# Designing an antibody Fv against vitellogenin-1

The target is vitellogenin-1 (vit-1) from Caenorhabditis elegans: SVCKVQKNQIRTFDDVLYNTPLTTCYSLIAKDCSEEPTFAVLSKKTEKNSEEMIIKVIRGEQEIVAQLQNEEIRVKVDGKKILSEDYSAHQIERLGESDIVIELPEGEVRFDGYTIKTQLPSYSRKNQLCGLCGNNDDESTNEFYTSDNTETKDIEEFHRSYLLKNEECE

The starting Fv has a heavy chain (HC) and a light chain (LC), each numbered sequentially: VH: EVQLVQSGAEVKKPGSSVKVSCKASGGTFSNYAISWVRQAPGQGLEWMGVIIPMFGTANYAQKFQGRVTITADESTSTAYMELSSLRSEDTAVYYCARGKYRGSYFDYWGQGTLVTVSS VL: NFMLTQPHSVSESPGKTVTISCTRSSGSIASYYVQWYQQRPGSAPTTVIYEDNQRPSGVPDRFSGSIDSSSNSASLTISGLKTEDEADYYCQSYDSSTHWVVFGGGTKLTVL

The predicted pose of the binder on its target:
């Protein structure tokens, strides 16, 4: 299953398409919400009216931040800038000048500055997925679960529940 | 405005435990790194450990492994540091500090909590 | 695990320039960012340099940071010294493989 984020839209793991109000605050895109989380994927806009994004991937004890700068993807792992020749030591692949793949425990994230594609096995429902990409339960019904696991049909309530708002963003 | 407000000073006996709180205001802290740093009287800064609240897993300095527990409660935006089996050498000011990610500089510091361990 | 070594104390006259060194015992100083903190008596530390050579908003431009890979050290330079610069200064670095943060031992700056 693939969740795609681009152009202010999200297509969930369950093939539900909706508009996303991504802001300059991080939002939780997808996370292993089991009792022992193994990954989280977050994203924010670089600027309020931009389609360009910054991605943060938390993978085990590592934090990977990537963004497009001057037509080149720049990657930091735990705050250290790493060069493309060192990507493989961090389970990151360069697919093109501005394309990378970040491995997850049971999947991958592809990012080019404008599109985030999170790919997970269809059976990873046992990992109890949460976030704006949905729970990957093979149902295409419009049932959204907020961060407190409450069912809602209000897309704005759903989006707000995964927004990490603070004074440094809007 | 982001602030980190810590619990008040404590006086403890050797062998007991202390739990210091650090409440963030002015926004969420769930995807930020919250570190605990202590400073004994007349001494330098000593890092104890870190947590990213939304991930829940803490990393500890080797010296404190087994004696310190760092936790976070996302619903109250509060981090906690508990230090057990206290000794007189644990007398120090304990700070919490926030970074945007692991390895970043600490952009906000709590006011510090004095813990005095005396018999 | 590694250590960061700083001089115990430095002193200099108002208006002059001082440099505080921070030497890393193992691994390359250039592989991870170095931060510098200022601490006045009775106060929490504050950041004066981050990511080797960047200043937070509100820190005067007379504070600067640098990295010297050949000596495996970082330096904090304070020009145009003022009496309010009298404080303890700590460097800090990081190791991503262990997630350990290491502080230098601290340097007391006296402005005579």
């Amino acid at each position: 299953s693939v969740c795609k984020v681009q152009k202010n839209q999200i297509r969930t793991f369950d093939d539900v398409l909706y508009n996303t109000p991504l802001t300059t605050c991080y939002s939780l895109i997808a996370k292993d919400c089991s009792e022992e989380p193994t990954f989280a994927v977050l994203s924010k806009k670089t600027e309020k009216n931009s389609e360009e994004m910054i991605i943060k991937v938390i993978r085990g004890e590592q934090e990977i931040v990537a963004q497009l700068q001057n037509e080149e993807i720049r990657v930091k792992v735990d705050g250290k800038k790493i060069l493309s020749e060192d990507y493989s030591a961090h389970q990151i692949e360069r697919l093109g000048e501005s394309d990378i793949v970040i491995e997850l425990p049971e999947g991958e994230v592809r990012f080019d500055g404008y599109t985030i594609k999170t790919q997970l096995p269809s059976y990873s429902r046992k990992n109890q997925l949460c976030g704006l990409c949905g729970n990957n339960d093979d149902e295409s019904t419009n049932e959204f679960y907020t961060s407190d696991n409450t069912e809602t049909k209000d897309i704005e309530e759903f989006h707000r529940s995964y927004l990490l708002k603070n004074e440094e963003c809007e | 405005e982001v602030q980190l407000v810590q619990s008040g000073a404590e006086v403890k006996k050797p062998g007991s435990s202390v739990k210091v709180s650090c409440k963030a205001s002015g926004g969420t802290f769930s995807n930020y790194a919250i570190s605990w740093v202590r400073q004994a009287p007349g001494q330098g800064l000593e890092w104890m450990g870190v947590i990213i609240p939304m991930f829940g897993t803490a990393n500890y300095a080797q010296k404190f492994q087994g004696r310190v527990t760092i936790t976070a409660d996302e619903s109250t935006s509060t981090a906690y540091m508990e230090l057990s089996s206290l000794r007189s050498e644990d007398t120090a000011v304990y700070y919490c500090a926030r970074g945007k990610y692991r390895g970043s500089y600490f952009d906000y510091w709590g006011q510090g909590t004095l813990v005095t361990v005396s018999s | 695990n590694f250590m960061l070594t700083q001089p115990h104390s430095v002193s200099e006259s108002p208006g002059k320039t001082v440099t505080i060194s921070c030497t890393r015992s193992s691994g390359s100083i250039a592989s991870y960012y170095v931060q510098w903190y200022q601490q006045r008596p009775g106060s929490a530390p504050t950041t004066v340099i981050y990511e080797d050579n960047q200043r937070p908003s509100g820190v005067p431009d007379r504070f600067s940071g640098s990295i010297d890979s050949s000596s495996n050290s970082a330096s904090l330079t304070i020009s145009g010294l003022k009496t309010e610069d009298e404080a303890d200064y700590y460097c800090q670095s990081y190791d991503s493989s262990t997630h350990w943060v290491v502080f230098g031992g601290g340097t007391k700056l006296t402005v005579l």

All structures and outcomes here are computed, with each effect judged at a predicted interface rather than measured.

## 1. HC positions 54 and 104

Consider M to I at HC position 54 with S to Y at HC position 104. Do they raise, lower, or preserve predicted binding? They leave it just as poor. Neither Fv settles into a reliable position on the target, so there are no contacts to compare, and the starting design remains the current lead.

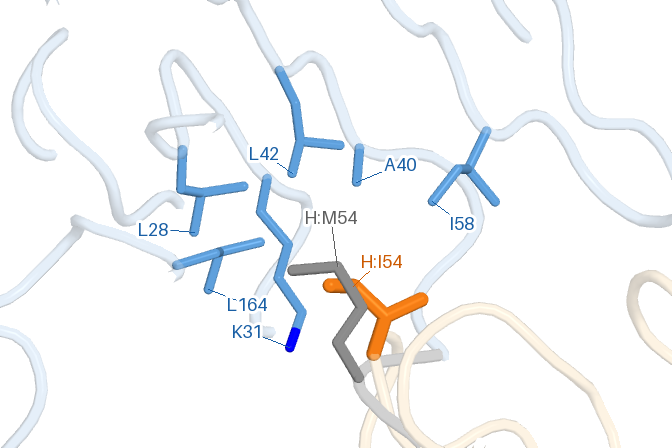
M to I at HC position 54, with the old side chain gray, the new one orange, and target residues including L28, K31 and L42 blue. Each close-up shows one of several predicted models, with close polar atoms joined by dashes; only those that persist from model to model count as bonds in the text.

## 2. HC positions 31, 50 and 105

Rank a design with N to D at HC position 31, V to A at HC position 50 and Y to A at HC position 105 against the current lead: which is predicted to bind more strongly? The new design is far stronger in the prediction, and it becomes the current lead.

The Fv now docks convincingly. HC D31, in CDR-H1, forms a salt bridge with target K56, which neutral asparagine cannot do, and rests against target L164. Neither alanine keeps a steady hold on the target, though smaller side chains may let the loops settle differently. No single substitution can take the credit.

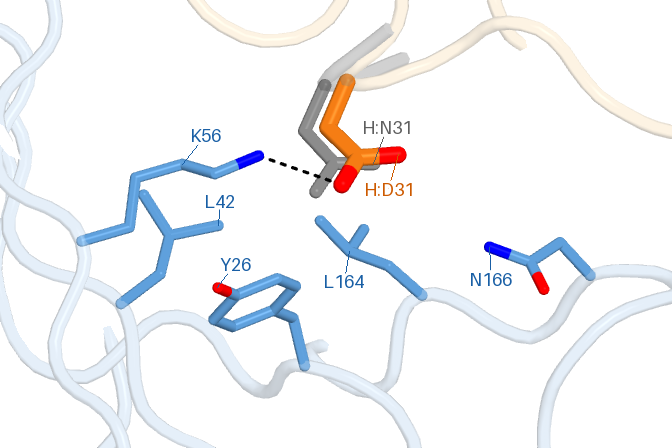
N to D at HC position 31, with target Y26, K56 and L164.

## 3. HC position 108 and LC position 32

Is Y to I at HC position 108, with Y to N at LC position 32, an upgrade? No, it is a sideways move in predicted binding, and neither is kept.

HC 108, in CDR-H3, makes no lasting contact either way. In CDR-L1, LC Y32 hydrogen-bonds to the target D78 backbone and lies against D78 and K80, whereas the shorter asparagine only grazes K80. The HC D31 salt bridge also goes. New contacts, including a backbone hydrogen bond from LC A30 to target K80, may compensate.

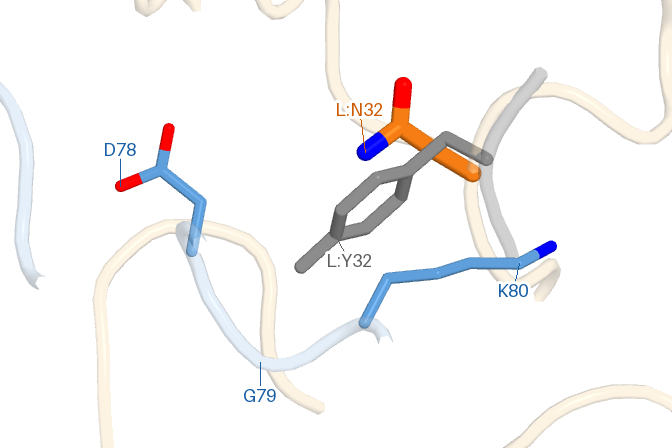
Y to N at LC position 32, with target D78, G79 and K80.

## 4. HC positions 58 and 59

Take A to P at HC position 58 and N to H at HC position 59, both in CDR-H2. Does predicted binding rise, fall, or hold? It falls sharply, so the current lead stands.

Locally little changes: HC 58 stays clear of the target, and HC 59 still meets target E61. However, HC F55 loses its contacts with target K31 and A40, and HC R98 loses a salt bridge to target E167. The pair may shift the loop at a cost that gains elsewhere cannot cover.

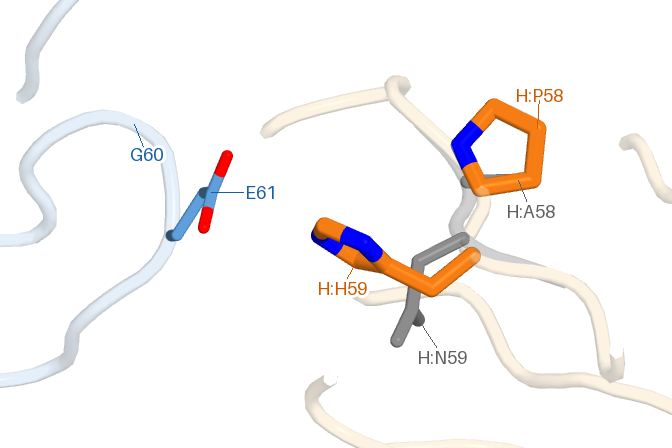
A to P at HC position 58 and N to H at HC position 59, with target G60 and E61.

## 5. LC positions 94 and 98

Which is expected to bind more strongly, the current lead or a design with Y to H at LC position 94 and T to D at LC position 98? The current lead is, by a wide predicted margin, and it stays.

In CDR-L3, LC Y94 lies against target D78 and hydrogen-bonds to it, while LC T98 brushes target E61. After the substitutions, no dependable docking remains. Losing the tyrosine, placing a negative charge near an acidic patch, or both could be responsible.

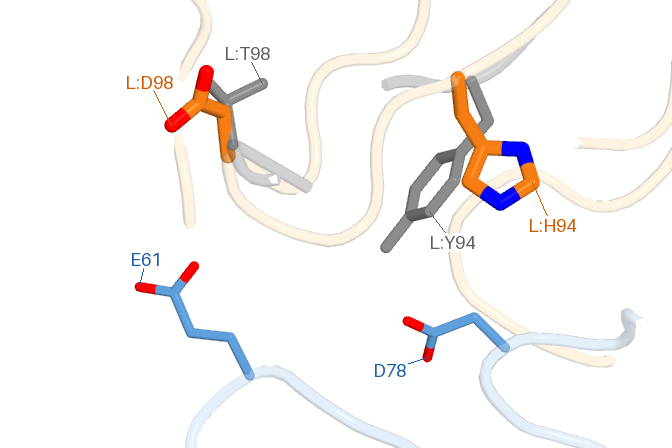
Y to H at LC position 94 and T to D at LC position 98, with target E61 and D78.

## 6. HC position 28

Is T to P at HC position 28 an upgrade? Yes, predicted binding improves, and this design becomes the current lead.

Threonine at this CDR-H1 position touches target N166, and proline reaches E168 as well. The backbones of HC G27 and D31 gain hydrogen bonds to target E167 and K56, respectively. Proline's rigid ring probably steadies a loop shape that fits here, enough to outweigh lost salt bridges from HC R98 and K100 to target E167 and E168.

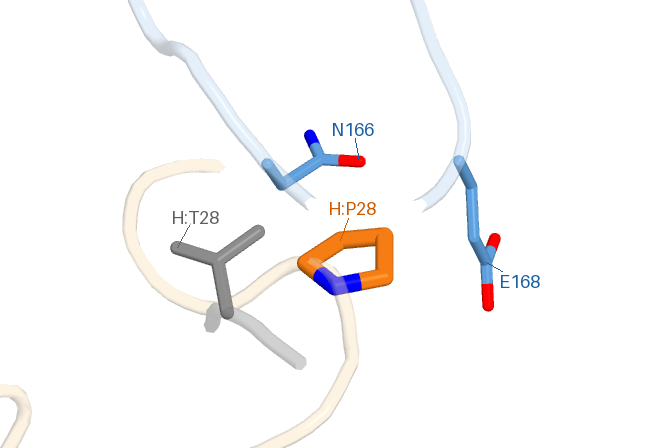
T to P at HC position 28, with target N166 and E168 and the old binder laid onto the new pose.

## 7. LC position 99

Consider H to K at LC position 99, in CDR-L3. Does it raise, lower, or preserve predicted binding? The substitution lowers it greatly and is dropped.

Histidine hydrogen-bonds to target D78 and the E61 backbone while nestling against E61 and Q62. Lysine trades all this for a salt bridge to D78, and HC G27, I52 and F55 lose contacts too. A complementary charge apparently cannot replace the ring's fit.

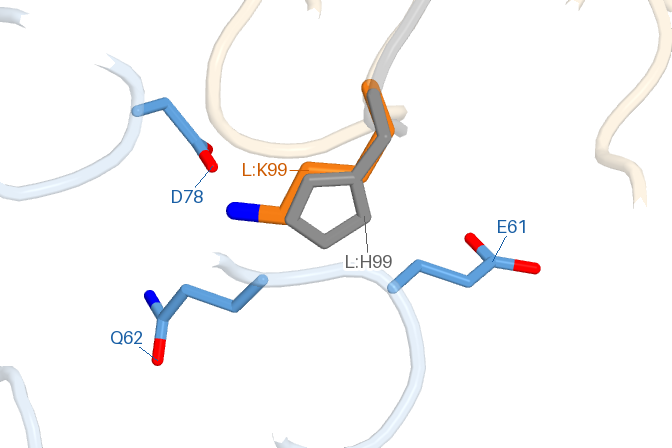
H to K at LC position 99, with target E61, Q62 and D78.

## 8. HC positions 54 and 58, LC positions 32 and 98

Combine M to I at HC position 54, A to P at HC position 58, Y to N at LC position 32 and T to N at LC position 98. Which has the stronger computed binding, this design or the current lead? The current lead is predicted to bind more strongly, and it stays.

HC 54, in CDR-H2, keeps its backbone bond to target K31 but swaps target L42 for L28. LC 32 gives up target D78, while contacts at HC 58 and LC 98 are unchanged. HC D31 also loses its backbone bond to target K56. Such losses may add up, but no one substitution can be blamed.

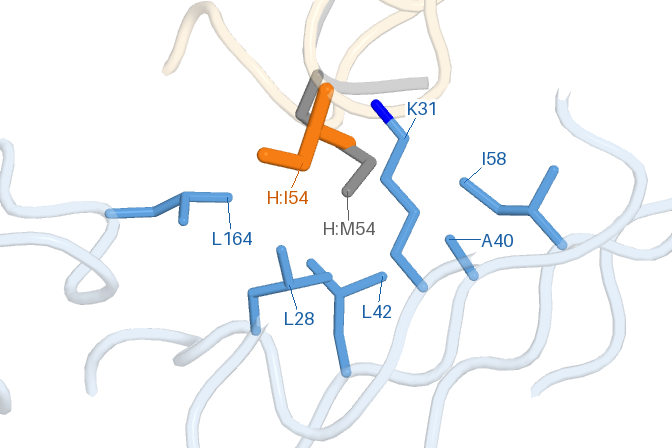
M to I at HC position 54, with target L28, K31 and L42.

## 9. HC positions 57 and 58, LC position 97

Is T to I at HC position 57, with A to P at HC position 58 and S to D at LC position 97, an upgrade? No, it is a predicted downgrade, and none is kept.

Isoleucine settles against target P37, which threonine only skims, and the other two positions make no steady contact. Yet HC I52 leaves target I58, and HC G27 and F55 lose their backbone bonds. The local hydrophobic gain seems too small to offset this.

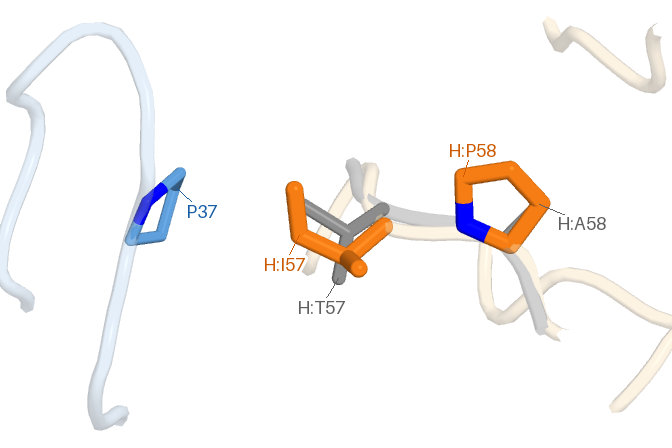
T to I at HC position 57 and A to P at HC position 58, with target P37.

## 10. HC position 99, LC positions 32 and 98

Take G to A at HC position 99, Y to N at LC position 32 and T to N at LC position 98. Does predicted binding rise, fall, or hold? It rises slightly, and all three pass into the current lead.

LC N32 again lets go of target D78, LC N98 only brushes target E61, and HC 99 makes no steady contact. Further along CDR-H3, though, HC R102 gains a hydrogen bond to the target G60 backbone, and HC G103 bonds backbone to backbone with target D78, even as LC Y94 loses its own bond to that residue. Alanine, less flexible than glycine, may steady the loop, but its effect is not isolated.

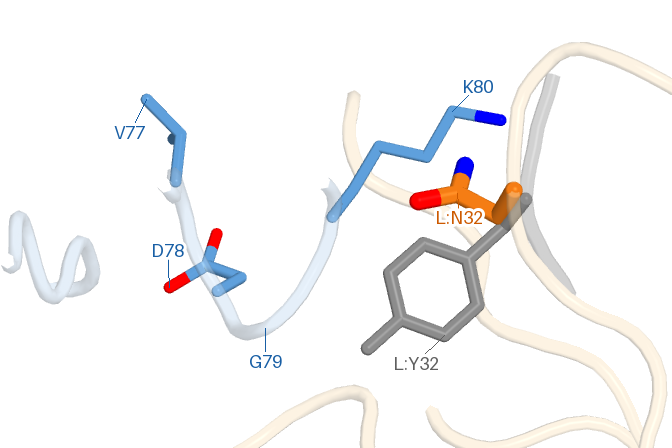
Y to N at LC position 32, with target V77, D78, G79 and K80.

## 11. HC position 102 and LC position 99

Rank R to H at HC position 102, with H to K at LC position 99, against the current lead: which is expected to bind more strongly? The current lead is far stronger in the prediction and is retained.

HC R102 reaches the backbones of target G60 and E61 and lies along E61 and D78. The shorter histidine keeps only the backbone bond to target E63. LC K99 again pairs with target D78. Since that lysine is harmful alone in design 7, the cost of losing arginine is uncertain.

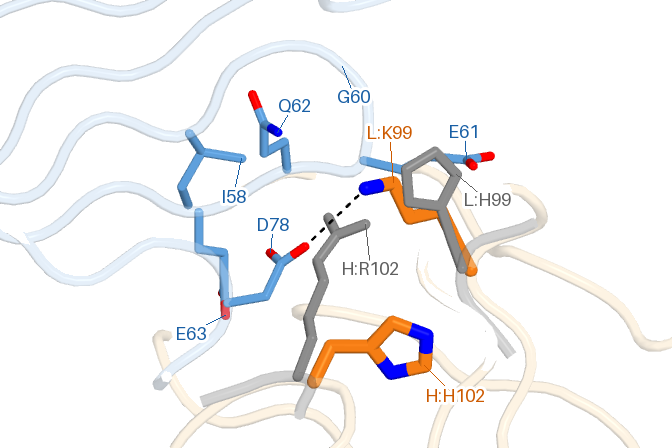
R to H at HC position 102 and H to K at LC position 99, with target G60, E61, E63 and D78.

## 12. HC position 26

Is G to R at HC position 26, in CDR-H1, an upgrade? No, predicted binding is about the same, and glycine stays.

Glycine scarcely reaches target E167 and E168. Arginine leans on E167 without forming a salt bridge, while HC R102 loses its bond to target G60. These changes may simply cancel.

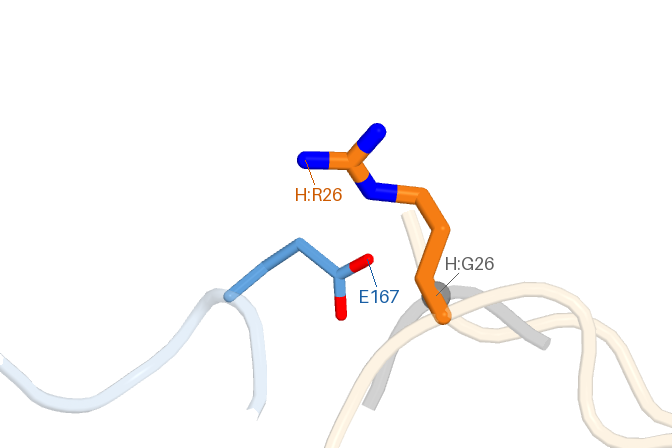
G to R at HC position 26, with target E167.

## 13. HC positions 54 and 58, leucine at LC position 100

Consider M to I at HC position 54, A to P at HC position 58 and W to L at LC position 100. Do they raise, lower, or preserve predicted binding? They roughly preserve it, and the current lead stands.

HC I54 touches target L28 and L164 in addition to methionine's partner, L42. HC 58 and LC 100 have no steady contacts before or after. Meanwhile HC D31 leaves target L164 and HC F55 leaves target A40, so packing seems merely redistributed.

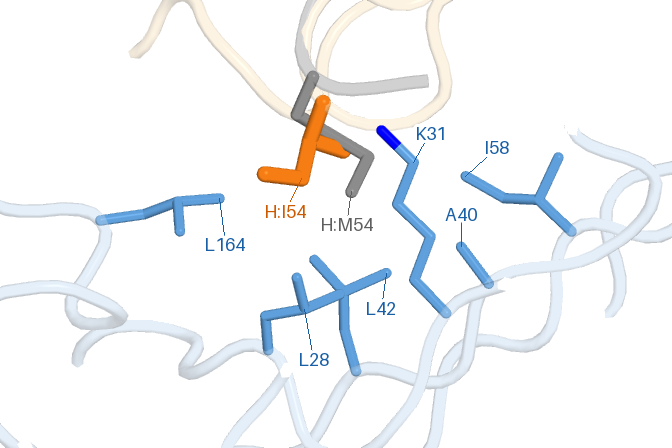
M to I at HC position 54, with target L28, L42 and L164.

## 14. HC positions 54 and 58, isoleucine at LC position 100

Which is predicted to bind more strongly, the current lead or a design with M to I at HC position 54, A to P at HC position 58 and W to I at LC position 100? Neither; they look equivalent as modelled, so nothing is carried forward.

HC I54 again spreads across the target's leucines while HC F55 loses target A40. LC 100, in CDR-L3, still makes no steady contact, which may explain why it tolerates smaller hydrophobic side chains.

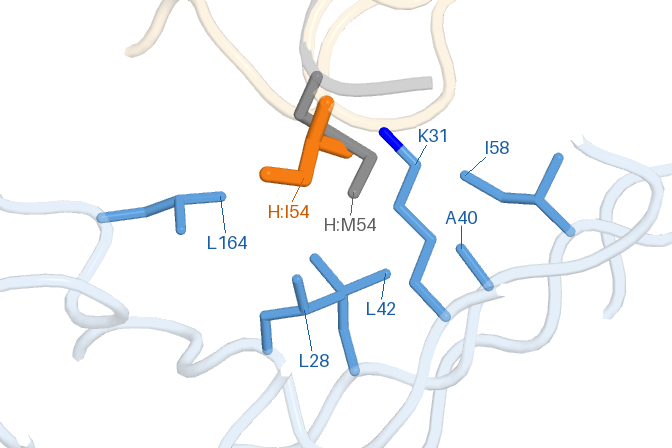
M to I at HC position 54, with target L28, A40, L42 and L164.

## What this target wants from a binder

The best overall is design 10, predicted to bind far better than the start: VH: EVQLVQSGAEVKKPGSSVKVSCKASGGPFSDYAISWVRQAPGQGLEWMGAIIPMFGTANYAQKFQGRVTITADESTSTAYMELSSLRSEDTAVYYCARAKYRGSAFDYWGQGTLVTVSS VL: NFMLTQPHSVSESPGKTVTISCTRSSGSIASNYVQWYQQRPGSAPTTVIYEDNQRPSGVPDRFSGSIDSSSNSASLTISGLKTEDEADYYCQSYDSSNHWVVFGGGTKLTVL

It carries HC P28, D31, A50, A99 and A105, with LC N32 and N98.

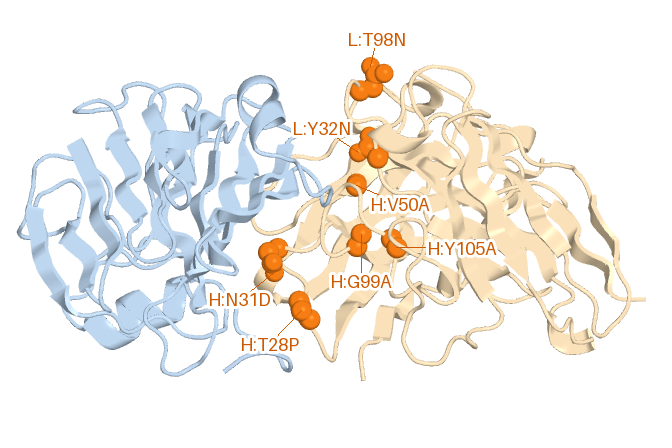
The final complex, with the target pale blue, the binder pale orange, and side chains that differ from the start as orange spheres.

The predictions favor an interface carried mainly by the HC. In CDR-H1, they favor proline at 28 against target N166 and E168, and an acid at 31 facing target K56. In CDR-H2, hydrophobic HC I52, M54 and F55 cover the patch around target A40, L42 and I58, with backbone bonds to K31. In CDR-H3, aromatic HC Y101 lies on target E63, V65 and G79, while the long HC R102 and small G103 bond to the target's backbone.

On the LC, the predictions favor keeping the rings of Y33, Y94 and H99 against target K80, D78 and E61, respectively. They disfavor lysine at LC 99, LC H94 paired with D98, and HC P58 paired with H59. Adding positive charge beside the target's acidic residues brings no predicted gain in these designs, where close fit and backbone hydrogen bonds appear to matter more.